# Mutating a minibinder against a YdhG-like protein

The target is a YdhG-like domain-containing protein from Rhodobacterales.

Target sequence: MNSPPPPPEVAAAYAALATQARLLDLRDLIFAAAEATDTGPLTETLKWGQPSFLPAKKAGTTLRLGEDASAPTLFVPCSTNLLDRYRAAFPSEFTYSGARAVHLPAEGPFPDAAFQQIAAMALTYHRDKRR

Starting binder sequence: QEDVREAYRRVLQLLEEFELRIANMEDPEARRKGRMLLRGMRELLREFRKQTAHMSDRERLKRIKRFEKDMADEIEEFYRDIQ

Every structure and change in binding described here is a computed prediction, not a measurement.

1. The lysine 69 to glutamine mutant is predicted to keep the affinity of the starting binder. Lys69, on the binder's third helix, lies near the target's Lys47, another positive charge, while glutamine makes no lasting contact. Any repulsion relieved seems minor, and the starting binder remains the parent sequence.

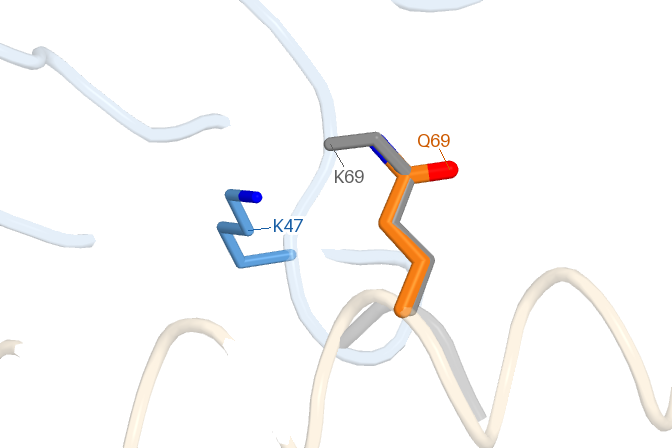
Lysine 69 to glutamine, with the old side chain in gray, the new one in orange and target Lys47 in blue. Here and below, any dashes link polar atoms that lie close in one sampled model; the discussion ignores those that don't recur across predictions.

2. Introduced into this binder, glutamate 76 to leucine impairs predicted binding. Glu76, also on helix 3, forms a salt bridge with the target's Lys57. Uncharged leucine cannot replace that pairing and finds no stable partner, which probably explains the loss. Glu76 stays.

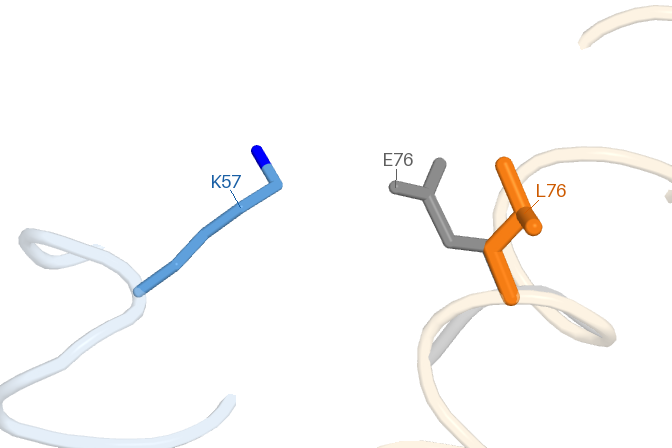
Glutamate 76 to leucine, beside target Lys57.

3. The computed effect of lysine 69 to arginine plus arginine 80 to lysine is strongly detrimental. Arg69 has no settled contact, and Lys80 loses arginine's packing against target Lys57 while keeping a positive charge near it. Elsewhere, binder Glu74 loses its hydrogen bond to target Trp48 and its salt bridge to target Arg100, and the Glu76 bridge breaks. Swaps that preserve charge can apparently still unsettle an interface, though neither can be blamed alone.

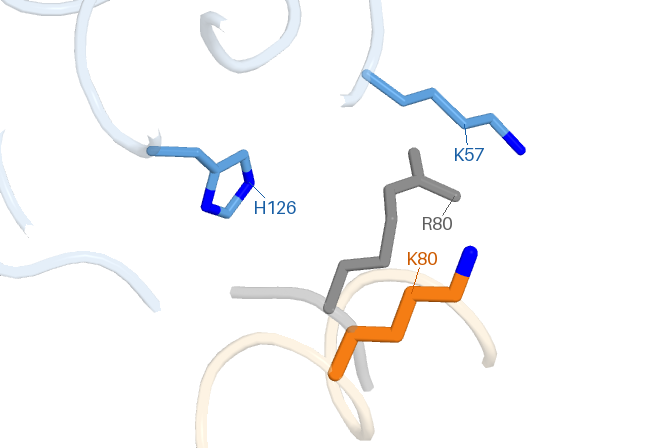
Arginine 80 to lysine, with target Lys57 and His126.

4. The model suggests that phenylalanine 67 to asparagine leaves affinity lower than before. Both side chains rest against the target's Trp48 from helix 3, but a small polar amide is probably a poorer partner for tryptophan than a broad hydrophobic ring. Phe67 is retained.

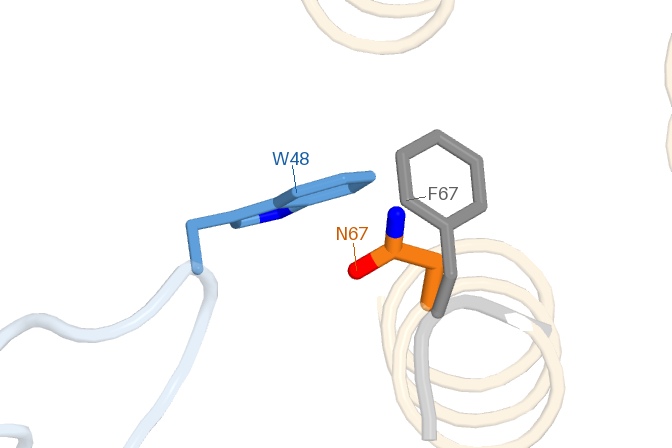
Phenylalanine 67 to asparagine, beside target Trp48.

5. Once glutamate 76 to arginine and aspartate 81 to methionine are made, the binder is expected to grip far more loosely than the parent sequence. Asp81, near the end of helix 3, hydrogen bonds to the target's Thr61, Ser79 and His126, whereas methionine only leans on target Tyr125. Arg76 forfeits the bridge to target Lys57, the binder shifts, and its Glu74 loses both polar links. Either mutation could contribute, and both are dropped.

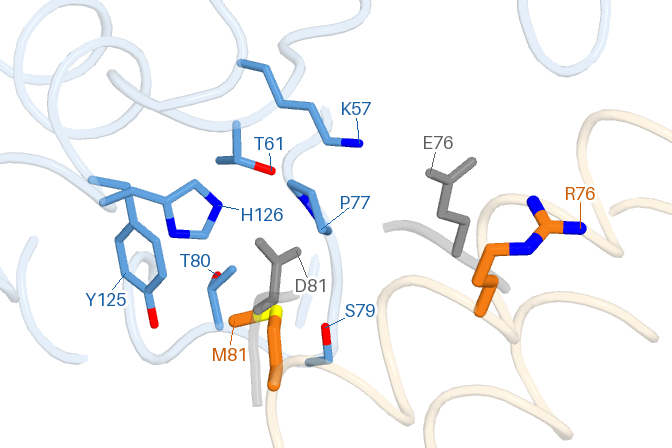
Aspartate 81 to methionine and glutamate 76 to arginine, with target residues including Lys57, Thr61, Ser79, Tyr125 and His126.

6. Lysine 33 to valine, evaluated with aspartate 81 to glutamine, hurts predicted binding badly. On helix 2, Val33 still touches target Ser79 but cannot make lysine's hydrogen bond to the backbone of target Thr80. Gln81 bonds only to Ser79, and the polar links of binder Glu74 and Glu76 disappear. This thinner network is a plausible cause, and neither mutation is kept.

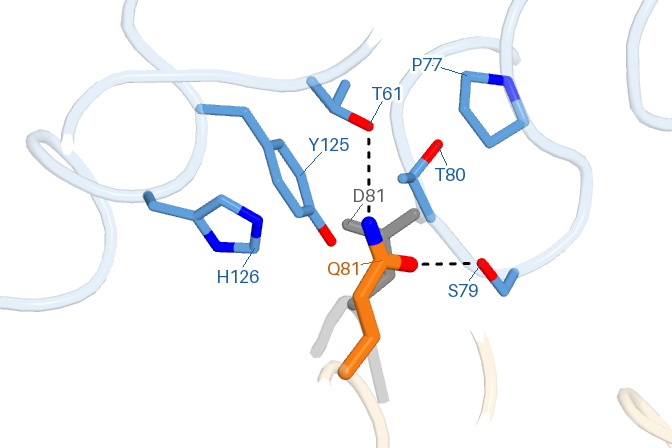
Aspartate 81 to glutamine, with target residues including Thr61, Ser79 and His126.

7. The lysine 33 to glutamine mutant is predicted to lose affinity. Glutamine stays against target Ser79, but its hydrogen bond goes to that residue's backbone instead of Thr80's. The bridge from binder Glu76 to target Lys57 also disappears, so the cost may be indirect. The parent sequence stands.

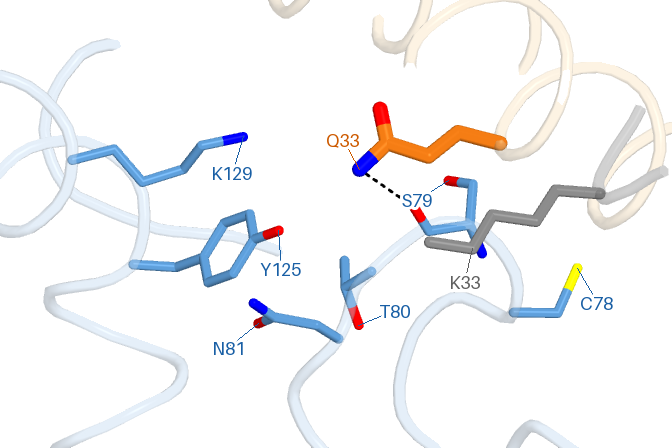
Lysine 33 to glutamine, with target residues including Cys78, Ser79 and Thr80.

8. Placed in helix 2, glycine 40 to phenylalanine improves predicted binding. Glycine has no side chain and no regular contact, while the new ring lies against the target's Arg100. Binder Glu74 also gains packing against target Trp48. The ring probably fills unused space, and arginine's flat, charged end generally suits an aromatic neighbor. This mutant becomes the parent sequence.

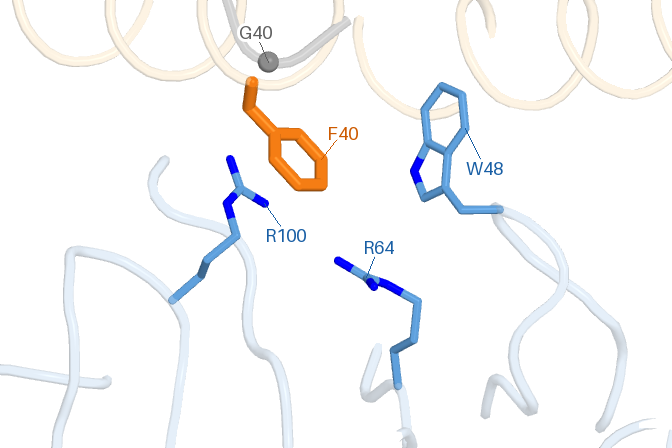
Glycine 40 to phenylalanine, with target Trp48, Arg64 and Arg100.

9. The modeled effect of glutamine 83 to glutamate is neutral. In the new parent sequence, this terminal residue only grazes the target's Lys129. Glutamate hydrogen bonds to that lysine, but through the binder's backbone, so the added charge seems to go unused. Gln83 stays.

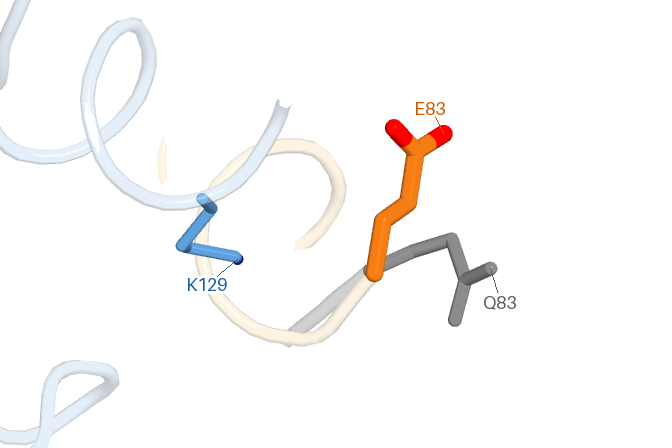
Glutamine 83 to glutamate, beside target Lys129.

10. The model suggests that aspartate 81 to glutamine, now on its own, leaves affinity far lower than before. Glutamine keeps the hydrogen bonds to target Thr61 and Ser79 and adds packing against target Pro77, but it touches His126 without bonding to it. The longer side chain probably fits this polar site poorly, despite its extra contacts. The mutation is discarded.

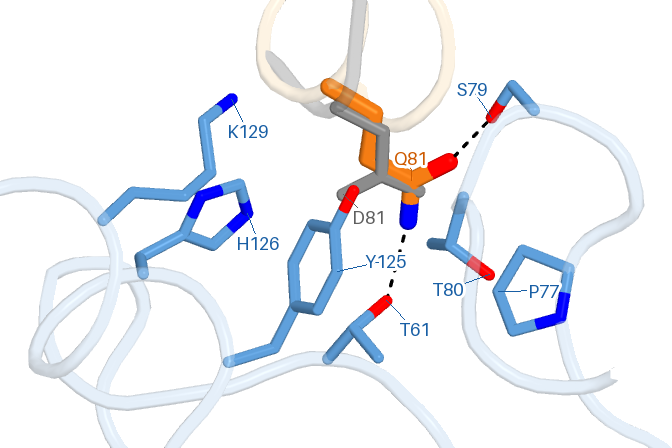
Aspartate 81 to glutamine, with target residues including Thr61, Pro77, Ser79 and His126.

11. With isoleucine 82 to leucine, the binder is expected to hold on about as tightly as the parent sequence. Both hydrophobic residues merely brush the target's Ser79 from the end of helix 3, so moving the side chain's branch point presumably matters little. Ile82 remains.

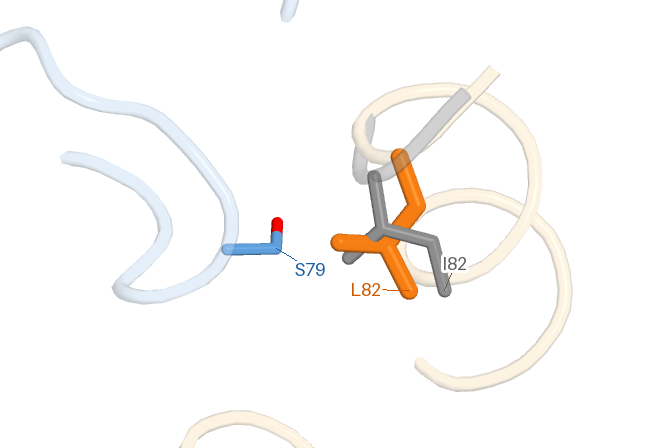
Isoleucine 82 to leucine, beside target Ser79.

12. Evaluated together, leucine 44 to glutamine and aspartate 81 to asparagine help predicted binding. Gln44, on helix 2, sits against target Trp48 as leucine does. The binder's Asn81 preserves the hydrogen bonds to target Thr61, Ser79 and His126 and adds packing against Tyr125. Asparagine matches aspartate's length, suggesting that reach matters more here than negative charge. The gain cannot be assigned to either mutation alone, and both enter the parent sequence.

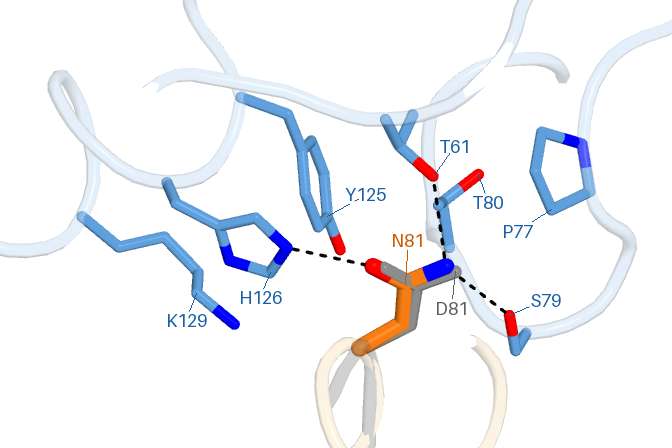
Aspartate 81 to asparagine, with target residues including Thr61, Ser79, Tyr125 and His126.

13. The aspartate 70 to serine mutant is predicted to match the affinity of the parent sequence. Serine keeps this helix 3 position's packing against target Trp48 and its hydrogen bond to that residue's backbone, which may be what counts. Packing against target Lys47 passes to binder Asp73, while binder Asn81 loses touch with target Tyr125. Asp70 stays.

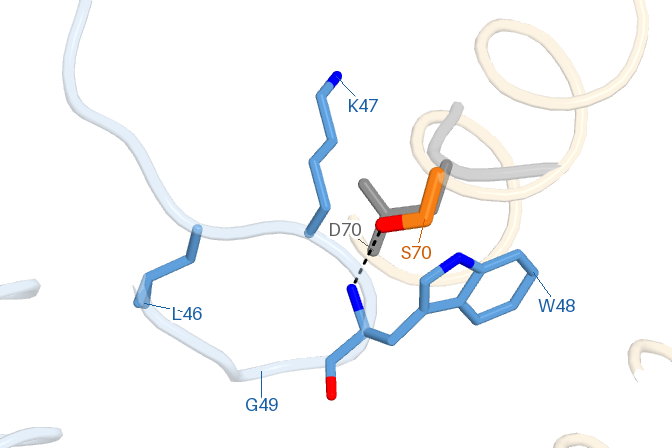
Aspartate 70 to serine, with target Leu46, Lys47, Trp48 and Gly49.

14. Introduced together, leucine 37 to isoleucine and glutamate 74 to arginine severely impair predicted binding. In the parent sequence, Leu37 on helix 2 only skims target Cys78 and Arg100, while Glu74 both hydrogen bonds to and packs against target Trp48. The mutant cannot be placed reliably on the target, so its contacts are unknown. Reversing a charge near Arg100 is a likely but unproven cause, and both mutations are dropped.

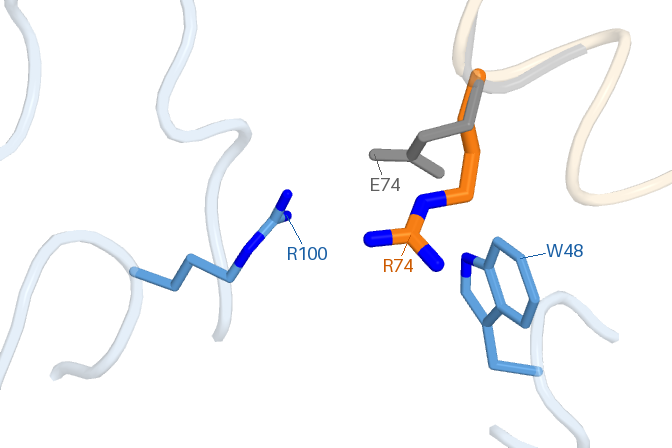
Glutamate 74 to arginine, overlaid on the parent sequence's pose, with target Trp48 and Arg100.

15. The computed effect of phenylalanine 40 to methionine with arginine 66 to lysine is neutral. Phe40 by now contacts both Trp48 and Arg100 on the target, and methionine does likewise, so a ring may be unnecessary. On helix 3, Lys66 keeps arginine's hydrogen bond to the backbone of target Leu46, but loses the salt bridge to target Glu9 and approaches the positive Lys47. Binder Glu77 gains packing against target Thr62. These effects may offset one another, and the parent sequence stands.

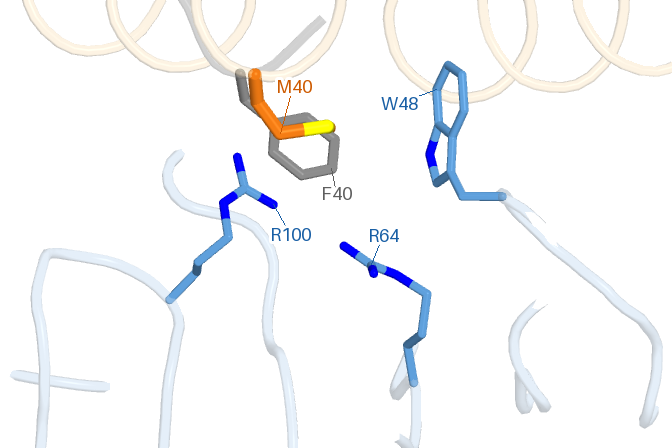
Phenylalanine 40 to methionine, with target Trp48, Arg64 and Arg100.

16. The model suggests that lysine 33 to alanine leaves affinity where it is. In this parent sequence, Lys33 rests against target Ser79 without its earlier hydrogen bond to Thr80, so there may be little to lose. Alanine makes only glancing contact with target Cys78 and Ser79, and is not carried forward.

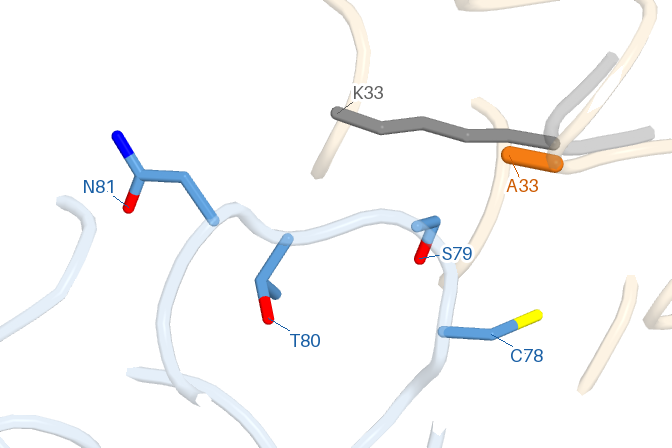
Lysine 33 to alanine, with target Cys78, Ser79, Thr80 and Asn81.

The best design overall combines glycine 40 to phenylalanine, leucine 44 to glutamine and aspartate 81 to asparagine. It is predicted to bind far better than the starting binder, with a confidently modeled interface.

Final binder sequence: QEDVREAYRRVLQLLEEFELRIANMEDPEARRKGRMLLRFMREQLREFRKQTAHMSDRERLKRIKRFEKDMADEIEEFYRNIQ

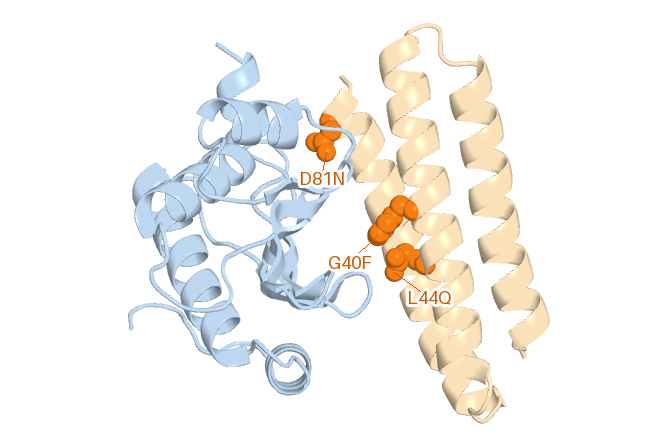
The final complex, with the target in pale blue, the binder in pale orange and the mutated side chains as orange spheres.

The predictions favor a binder that surrounds the target's Trp48, here with Phe40, Met41, Gln44, Phe67, Asp70, Met71 and Glu74. They prefer a large hydrophobic side chain at binder position 40 and phenylalanine over asparagine at 67, while aspartate or serine can supply the hydrogen bond at 70.

At binder position 81, they favor a short polar side chain, asparagine or aspartate, that bonds to target Thr61, Ser79 and His126. Along the same helix, Glu76 pairs with target Lys57 and appears worth keeping. Asp73 pairs with target Lys47 and Glu77 bonds to target Thr61 and Thr62, though neither is tested by mutation.

The predictions argue against longer side chains at binder position 81, glutamine at 33 and losing the negative charge at 76. On the evidence of paired mutations only, they also discourage arginine at 74 and lysine at 80. The single swaps at 69, 82 and 83, which engage the target lightly, offer no predicted gain.